Reading a nanobody interface on a polyketide cyclase family protein

The binder covered a surface made of a short helix, a neighbouring strand edge and a stretch near the target's C-terminus. The target was a protein of the polyketide cyclase / dehydrase and lipid transport family, possibly just one domain of it. Nothing here was made or assayed, so all structures and binding effects are predictions.

Target: MIAQRIHPPRSDDAKTSDNRLAVETTVAYLALPAPTLVARPDAVHVIVADSDDLGRWLYHLGGEVHRGPHTDDAALWTLRTETPVRGDGSKVAVRVHATVVDGDAVLVDVRRAVANV

Starting nanobody: QVQLVESGGGLVQAGGSLRLSCTASGYTSRIIFAAWYRQAPGKERELVAAIFALGSTDYADSVKGRFTISRDNTKNTVSLQMDSLKPEDTAVYYCNANVMNDETPRASRFWGQGTQVTVSS

The predicted pose of the binder on its target:
Amino acid sequence: MIAQRIHPPRSDDAKTSDNRLAVETTVAYLALPAPTLVARPDAVHVIVADSDDLGRWLYHLGGEVHRGPHTDDAALWTLRTETPVRGDGSKVAVRVHATVVDGDAVLVDVRRAVANV
Amino acid sequence: QVQLVESGGGLVQAGGSLRLSCTASGYTSRIIFAAWYRQAPGKERELVAAIFALGSTDYADSVKGRFTISRDNTKNTVSLQMDSLKPEDTAVYYCNANVMNDETPRASRFWGQGTQVTVSS
């Protein structure tokens, strides 16, 4: 079948690929949870399973955590952070997102069960 | 606003054990994580162990299997049980807490004053 025409990557496509690679490298080096990763020219978005996973990103990379609008019993928490400084002095912006259920304030029961490890 | 008070440091012989405690007062809403850091003379502060809101934990490779972090939310206390201590564990140990504020949609970070741990050979 006739092959699709090949266009050179646009600068946004190249930036997106570079951003994905930088964040994937960081994830591997620090063993960070990154089950869903959406690279964009301006940032890489990482969707994690819960507040503990978001906390691991905060623990390793620092940054600012904000709680979004509350809907029903949950809110979206977003960590704004960045990769470590690369050799060329650049960083890649990272946004880590987790849905956090307000009722999860019952941390004592979970803590006691796992503290016996 | 949140005050972290550490205790349990001291001098111990190699192979011995210590239990550090960190008690939070003043502000106790949602914790994102609590952690212990340490800093030896002439070295940079390093992460030792963390415990997260839902109970998962993380440890530096150098302390895995020897140190155990735990949390008691009814006492707002985070503890670090340190077993099989080595001279290279000698450092000032700092408690750190990262919390989501109730009134503002922002997290805040707090530090304790540090407690000395000295392990003699």
């Amino acid at each position: 079948m006739i092959a699709q025409r090949i266009h050179p990557p646009r600068s946004d496509d190249a930036k997106t690929s570079d951003n994905r690679l930088a964040v994937e490298t960081t994830v591997a080096y620090l063993a960070l949870p990154a089950p869903t990763l959406v690279a964009r020219p301006d940032a890489v978005h990482v969707i994690v399973a819960d507040s503990d996973d978001l906390g691991r990103w905060l623990y390793h990379l620092g940054g600012e955590v904000h709680r979004g609008p509350h809907t029903d019993d949950a809110a979206l928490w977003t960590l704004r952070t960045e990769t470590p400084v690369r050799g060329d002095g650049s960083k890649v912006a990272v946004r880590v997102h987790a849905t956090v259920v307000d009722g999860d304030a019952v941390l004592v029961d979970v803590r006691r069960a796992v503290a016996n490890v | 606003q949140v005050q972290l008070v550490e205790s349990g440091g001291g001098l111990v012989q190699a192979g011995g054990s210590l239990r550090l405690s960190c008690t939070a007062s003043g502000y106790t809403s949602r914790i994102i994580f609590a952690a212990w850091y340490r800093q030896a003379p002439g070295k940079e502060r390093e992460l030792v162990a963390a415990i997260f809101a839902l109970g998962s934990t993380d440890y530096a490779d150098s302390v895995k299997g020897r140190f155990t972090i735990s949390r008691d939310n009814t006492k707002n206390t985070v503890s670090l049980q340190m077993d099989s201590l080595k001279p290279e564990d000698t450092a000032v140990y700092y408690c750190n807490a990262n919390v989501m504020n109730d009134e503002t949609p922002r997290a805040s970070r707090f530090w304790g004053q540090g407690t000395q741990v000295t392990v003699s050979s």

Numbering runs sequentially along each chain, without an antibody scheme. Every swap was in the binder, and each mutant was compared with the parent, meaning the best design up to that point.

The first mutant was Leu54→Val + Asn98→His. In CDR2, Leu54 lay against target Asp50, Asp52 and Asp104, while Asn98 in CDR3 touched target Leu58. The pair was predicted to be damaging. His98 kept its contact, but of those aspartates Val54 held only Asp52, probably because it was too short to span the acidic patch.

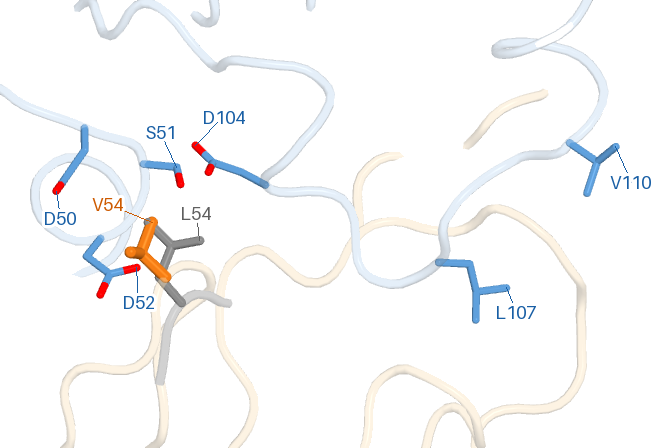
Leu54→Val near target Asp50, Asp52 and Asp104, with the old side chain gray, the new one orange and target residues blue. Here and below, any dashes link polar atoms that lie close in one sampled model; a bond that most other predictions lack is treated as absent in the text.

Asn98→Met + Pro105→Tyr changed two CDR3 residues, one against target Leu58 and the other resting on target Arg67 and paired with its backbone. The prediction was a damaging effect. Both replacements kept those contacts, but binder Asn101 and Thr104 lost hydrogen bonds to Arg67. Added bulk may have disturbed the loop.

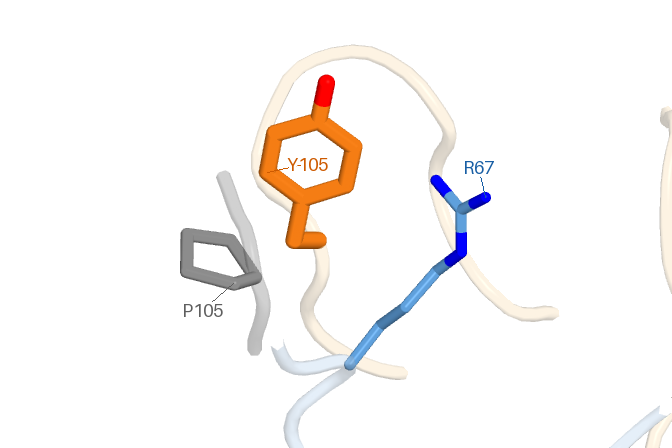
Pro105→Tyr beside target Arg67.

In Gly55→Lys + Asn98→Pro + Arg109→Thr, the glycine had grazed target Asp52, the asparagine had touched target Leu58, and the arginine had brushed target Leu58 and Gly62. This was predicted to be severely damaging. The binder shifted, and its Arg30 and Ile32 lost packing contacts. Proline, which lacks a backbone NH, may have distorted the base of CDR3.

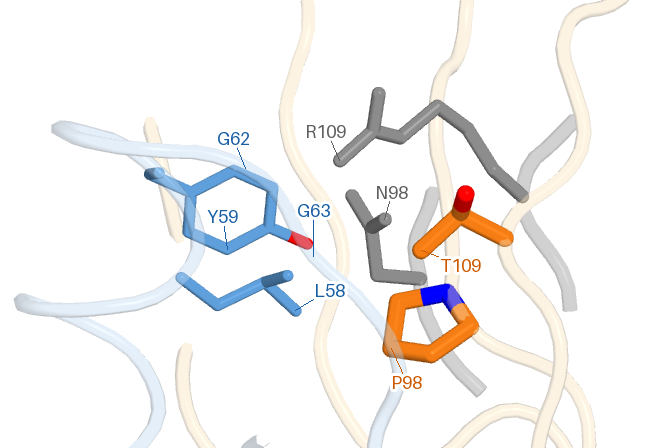
Asn98→Pro and Arg109→Thr near target Leu58, Tyr59, Gly62 and Gly63.

Ile51→Thr + Arg106→Thr combined a CDR2 residue without a steady target contact and a CDR3 residue lying on target His66. It came out damaging in the prediction. Thr106 hydrogen-bonded to His66, but the binder moved and again lost Arg30 and Ile32 contacts, which apparently outweighed the new bond.

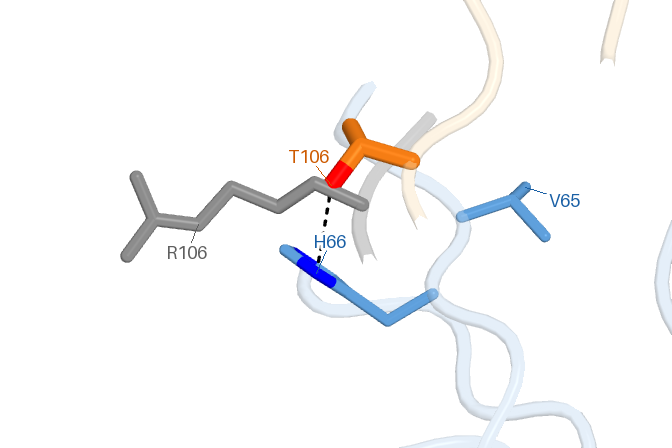
Arg106→Thr beside target Val65 and His66.

Asp102→Asn + Pro105→Gly altered two CDR3 residues that hydrogen-bonded to target Arg67 through their backbones. The pair was predicted to be tolerated, with no real change, and the parent stayed. Both bonds survived, though proline's packing and the Arg67 bonds from binder Asn101 and Thr104 disappeared. Those extras seemed dispensable.

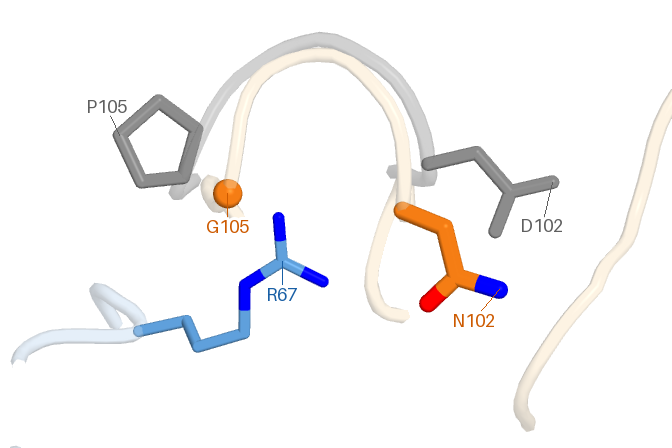
Asp102→Asn and Pro105→Gly around target Arg67.

Phe52→Ser + Gly55→Ile were both in CDR2. Phe52 covered Asp52, Gly55, Arg56 and Tyr59 on the target helix, while the binder's glycine only skimmed Asp52. The predicted damage was severe, and no reliable binding mode emerged. A glycine in a helix leaves a hollow that a ring can fill, and serine presumably left it empty.

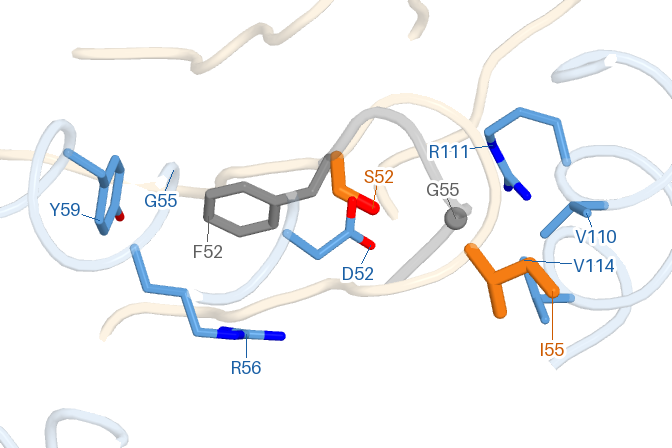
Phe52→Ser and Gly55→Ile, overlaid on the parent's pose, near target Asp52, Gly55, Arg56 and Tyr59.

Next came Ser56→Tyr + Asn101→Thr. Ser56 in CDR2 hydrogen-bonded to target Asp52 and Arg56, and Asn101 bonded through its backbone to target Arg67. These swaps were predicted to be very damaging, leaving the binder's placement uncertain. Tyrosine may have been too long to put its hydroxyl where serine's had been.

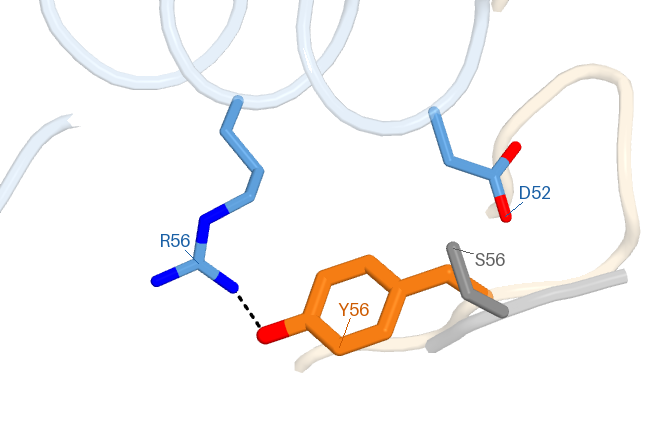
Ser56→Tyr beside target Asp52 and Arg56.

Phe52→Arg + Pro105→Glu put charges in place of the ring on the target helix and the proline on target Arg67. Severe damage was predicted, with no trustworthy complex to inspect. The new arginine could have been repelled by target Arg56, besides fitting the hollow poorly.

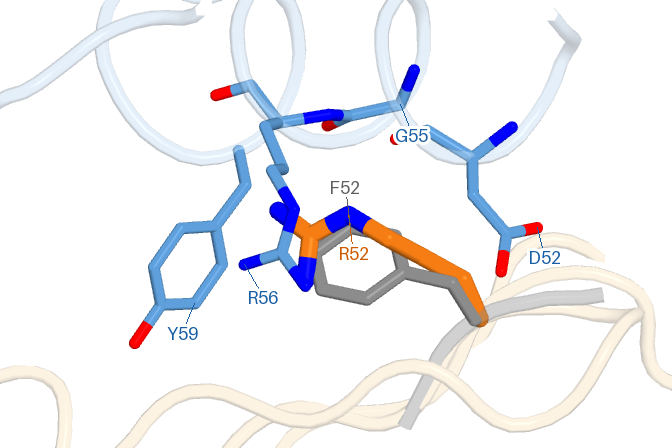
Phe52→Arg, overlaid on the parent's pose, near target Asp52, Gly55, Arg56 and Tyr59.

Phe33→Leu + Phe52→Trp changed both rings over target Gly55 and Tyr59; Phe33, in CDR1, also reached target Leu58. The mutant was predicted to be highly damaging and could not be placed with confidence. Both replacements were hydrophobic, suggesting that shape mattered at one or both sites.

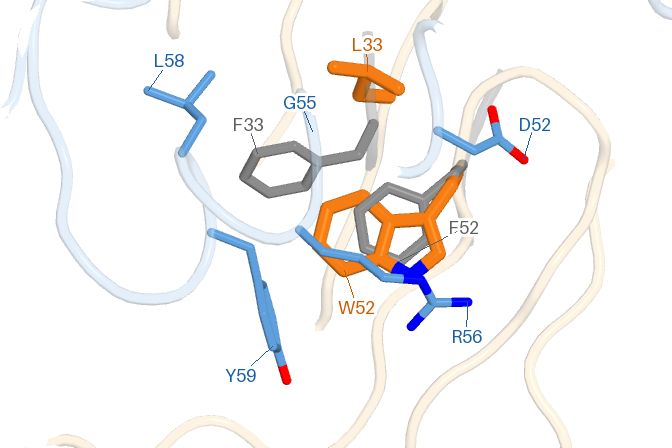
Phe33→Leu and Phe52→Trp, overlaid on the parent's pose, near target Gly55, Leu58 and Tyr59.

Phe52→Gly + Pro105→Phe took the ring off the target helix and put one where proline had met target Arg67. This too was predicted to be severely damaging, without a dependable pose. Lost helix packing was the likeliest cause, although Phe52 was never swapped alone.

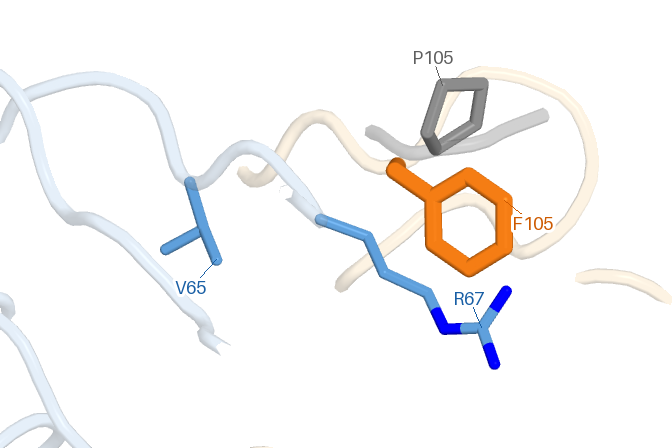
Pro105→Phe near target Val65 and Arg67.

Arg30→Thr + Ile31→Leu + Pro105→Gly involved two CDR1 residues, one lying on target Trp77 and one grazing target Leu107, plus the proline at target Arg67. The combination was predicted to be advantageous and became the parent. Thr30 kept Trp77, Leu31 settled against Leu107 and paired with the backbone of target Ala105, and binder Asp102 gained a salt bridge to Arg67. Since Gly105 had appeared in a neutral mutant, closer CDR1 contact was a plausible explanation.

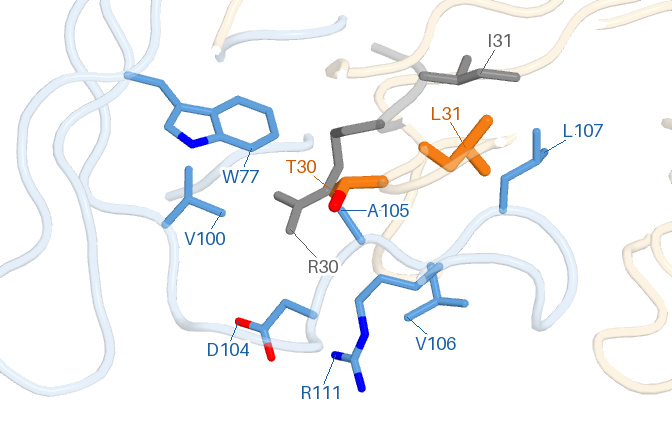
Arg30→Thr and Ile31→Leu near target Trp77, Ala105 and Leu107.

In Tyr27→Phe + Thr30→Asn, the CDR1 tyrosine had only brushed target Arg111 and Ala115, and the threonine had rested on target Trp77. The swaps were predicted to be tolerated but neutral, and were not kept. Phe27 had no steady contact and Asn30 merely skimmed Trp77, so tight packing there seemed optional.

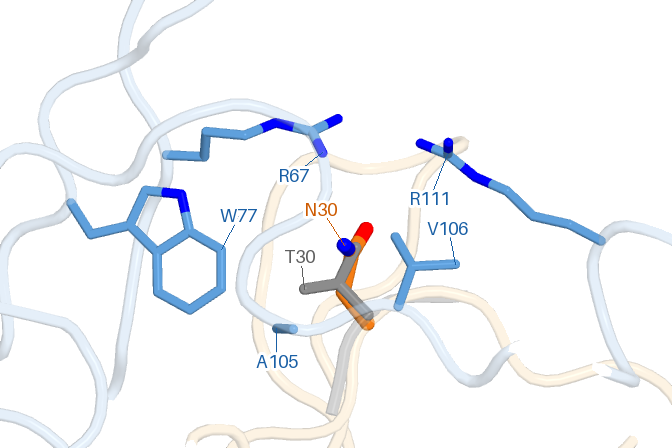
Thr30→Asn near target Trp77, Ala105 and Val106.

Phe52→Leu + Ser56→Arg + Gly105→Leu changed the ring on the target helix, the serine bonded to target Asp52 and Arg56, and the glycine paired with target Arg67. A damaging effect was predicted. Both leucines made packing contacts, but the new arginine lost serine's bonds and sat near the target's own Arg56, where like charges probably repelled.

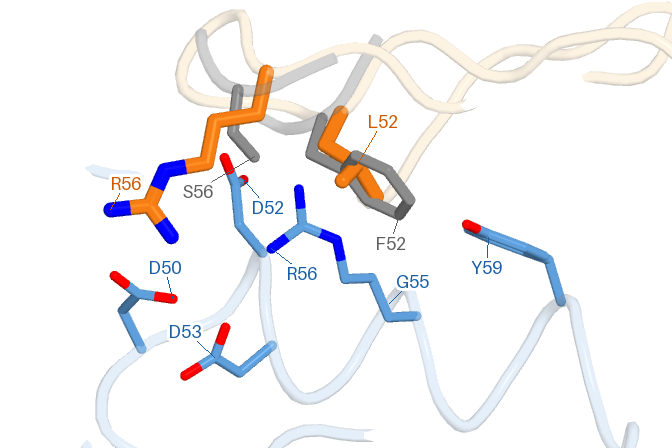
Phe52→Leu and Ser56→Arg near target Asp52, Gly55, Arg56 and Tyr59.

Tyr27→Lys + Ser29→Ala + Ser56→Ile replaced two CDR1 residues that lightly touched the target's C-terminal stretch, along with the serine bonded to target Asp52 and Arg56. The set was predicted to be damaging. Ala29 gained a backbone bond to target Leu107, but Ile56 could not replace the hydroxyl and binder Thr57 lost its bond to Arg56. That polar loss probably dominated.

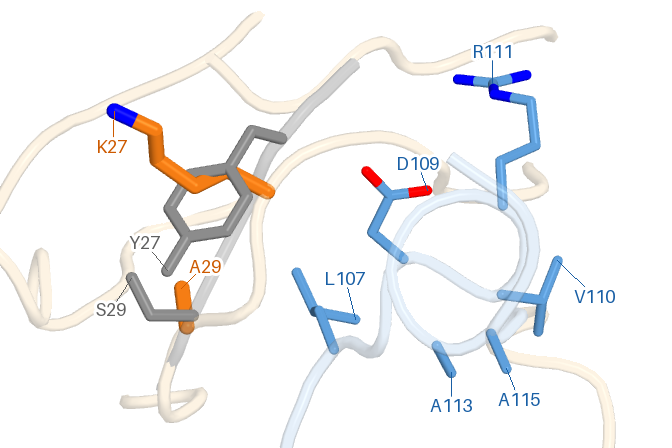
Tyr27→Lys and Ser29→Ala near target Leu107, Asp109 and Arg111.

Leu54→His + Glu103→Gly paired the leucine on the target's acidic patch with a CDR3 residue lacking steady contact. The prediction was advantageous, and this became the parent. His54 hydrogen-bonded to target Asp52 and the backbone of target Asp104, and touched target Val106, which now paired with binder Leu31. An imidazole can both pack and donate hydrogen bonds, which likely suited the patch, though Gly103 may have helped indirectly.

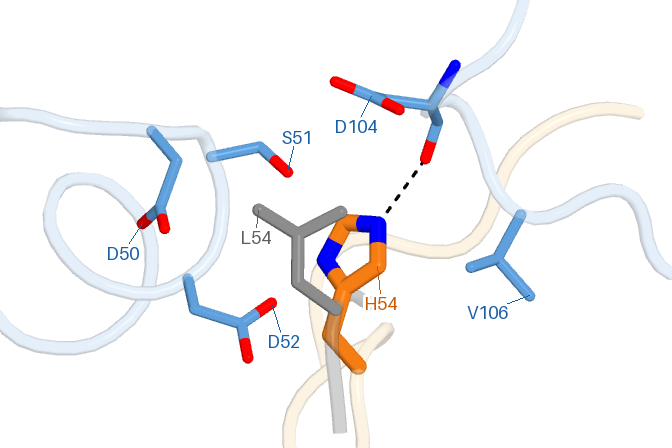
Leu54→His near target Asp52, Asp104 and Val106.

Ser29→Ile + Thr30→Arg came next. Ser29 now paired with the backbone of target Val108, and Thr30 lay on target Trp77. The pair was predicted to be damaging. Arg30 kept Trp77 and formed a salt bridge with target Asp102, but Ile29 lost the backbone pairing. Large side chains here may have hindered CDR1's close approach.

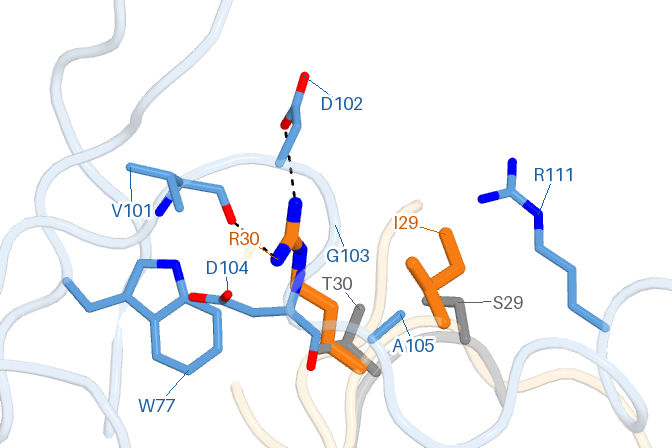
Ser29→Ile and Thr30→Arg near target Trp77, Asp102 and Ala105.

His54→Val + Arg106→Ile replaced the histidine bonded to target Asp52 and Asp104 and an arginine now just brushing target Val65 and His66. The predicted effect was severely damaging. Ile106 lay against His66, but Val54 retained only Asp52, and binder Leu31 and Ala53 lost target Val106. As before, valine seemed too short, and it offered no side-chain hydrogen bonds.

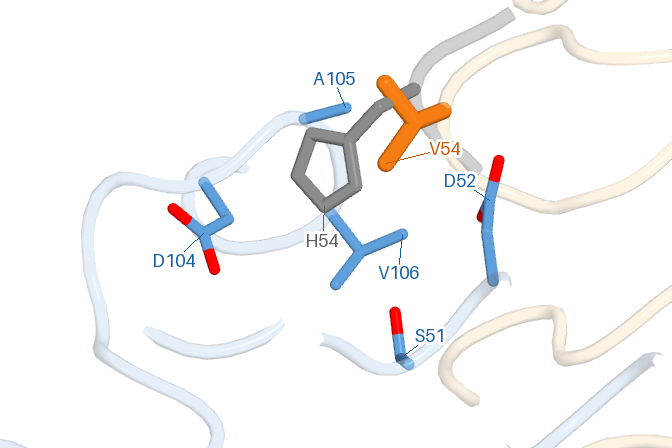
His54→Val near target Asp52, Asp104 and Val106.

In Ala34→Ile + Ala50→Gly, the CDR1 alanine had no steady target contact and the CDR2 alanine touched target Tyr59. This mutant was predicted to be advantageous and became the parent. The Gly50 backbone and binder Asp58 both hydrogen-bonded to Tyr59, suggesting that removing a methyl made room for its hydroxyl. Ile34 made no steady contact either, so any contribution was presumably indirect.

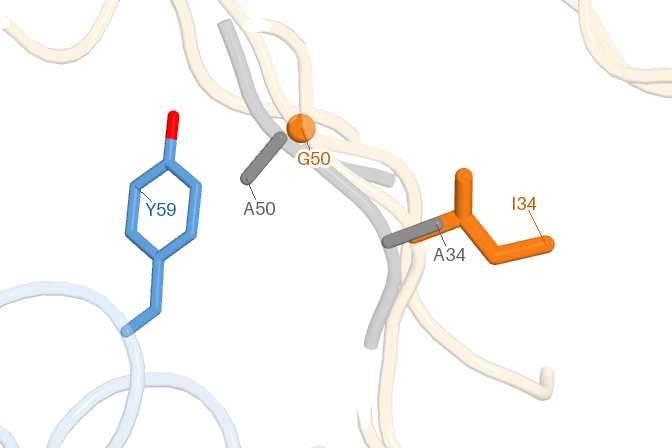
Ala34→Ile and Ala50→Gly near target Tyr59.

Gly50→Phe + Thr57→His changed CDR2 residues whose backbones bonded to target Tyr59 and Arg56, respectively. It was predicted to be damaging. Both bonds vanished, Phe50 pressed against Tyr59, and the binder shifted, rearranging CDR1's backbone pairing. The ring probably occupied space the tyrosine needed.

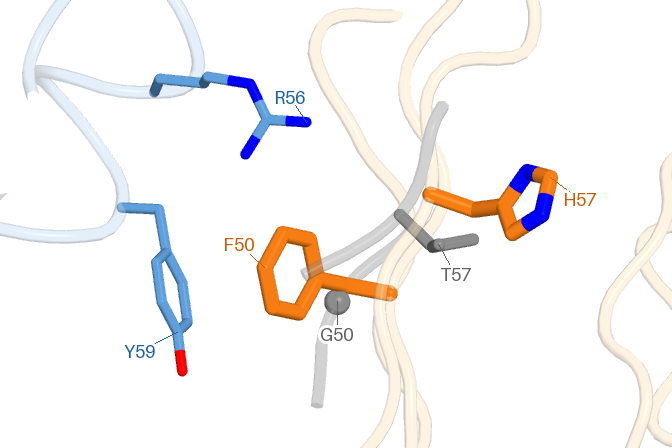
Gly50→Phe and Thr57→His near target Arg56 and Tyr59.

The best design overall carried Arg30→Thr + Ile31→Leu + Ala34→Ile + Ala50→Gly + Leu54→His + Glu103→Gly + Pro105→Gly. It was predicted to be far better than the start, with a confidently modelled interface.

Final nanobody: QVQLVESGGGLVQAGGSLRLSCTASGYTSTLIFIAWYRQAPGKERELVAGIFAHGSTDYADSVKGRFTISRDNTKNTVSLQMDSLKPEDTAVYYCNANVMNDGTGRASRFWGQGTQVTVSS

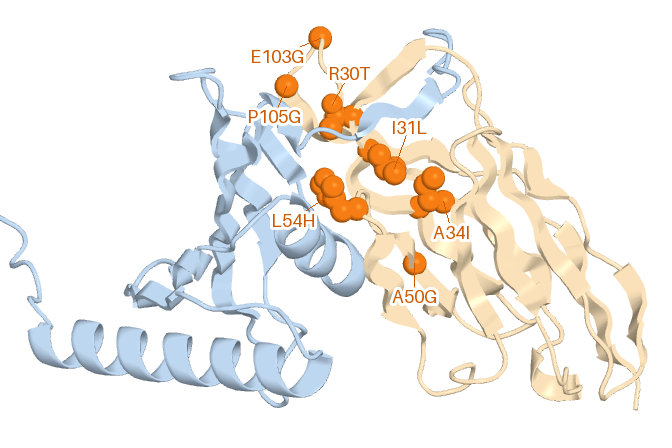
The final complex, with the target pale blue, the binder pale orange and side chains differing from the start as orange spheres.

Because swaps always came in groups, individual preferences remain inferences. On the target helix, the predictions favored binder Phe33 and Phe52 over Gly55, glycine at binder position 50 to accommodate Tyr59, and the small, polar binder Ser56 with binder Asp58 facing Arg56. Binder His54 suited target Asp52 and Asp104, and binder Asn98 remained against target Leu58.

On either side, the predictions favored backbone pairing: binder Ser29 and Leu31 with target Val108 and Val106, and binder Gly105 and Ala107 with target Arg67 and Val65. A small polar residue sufficed at binder position 30, beside target Trp77. They argued against replacing Phe52 or Asn98, and against valine at binder position 54, bulk at 50 or 105, and large or positive side chains at 56.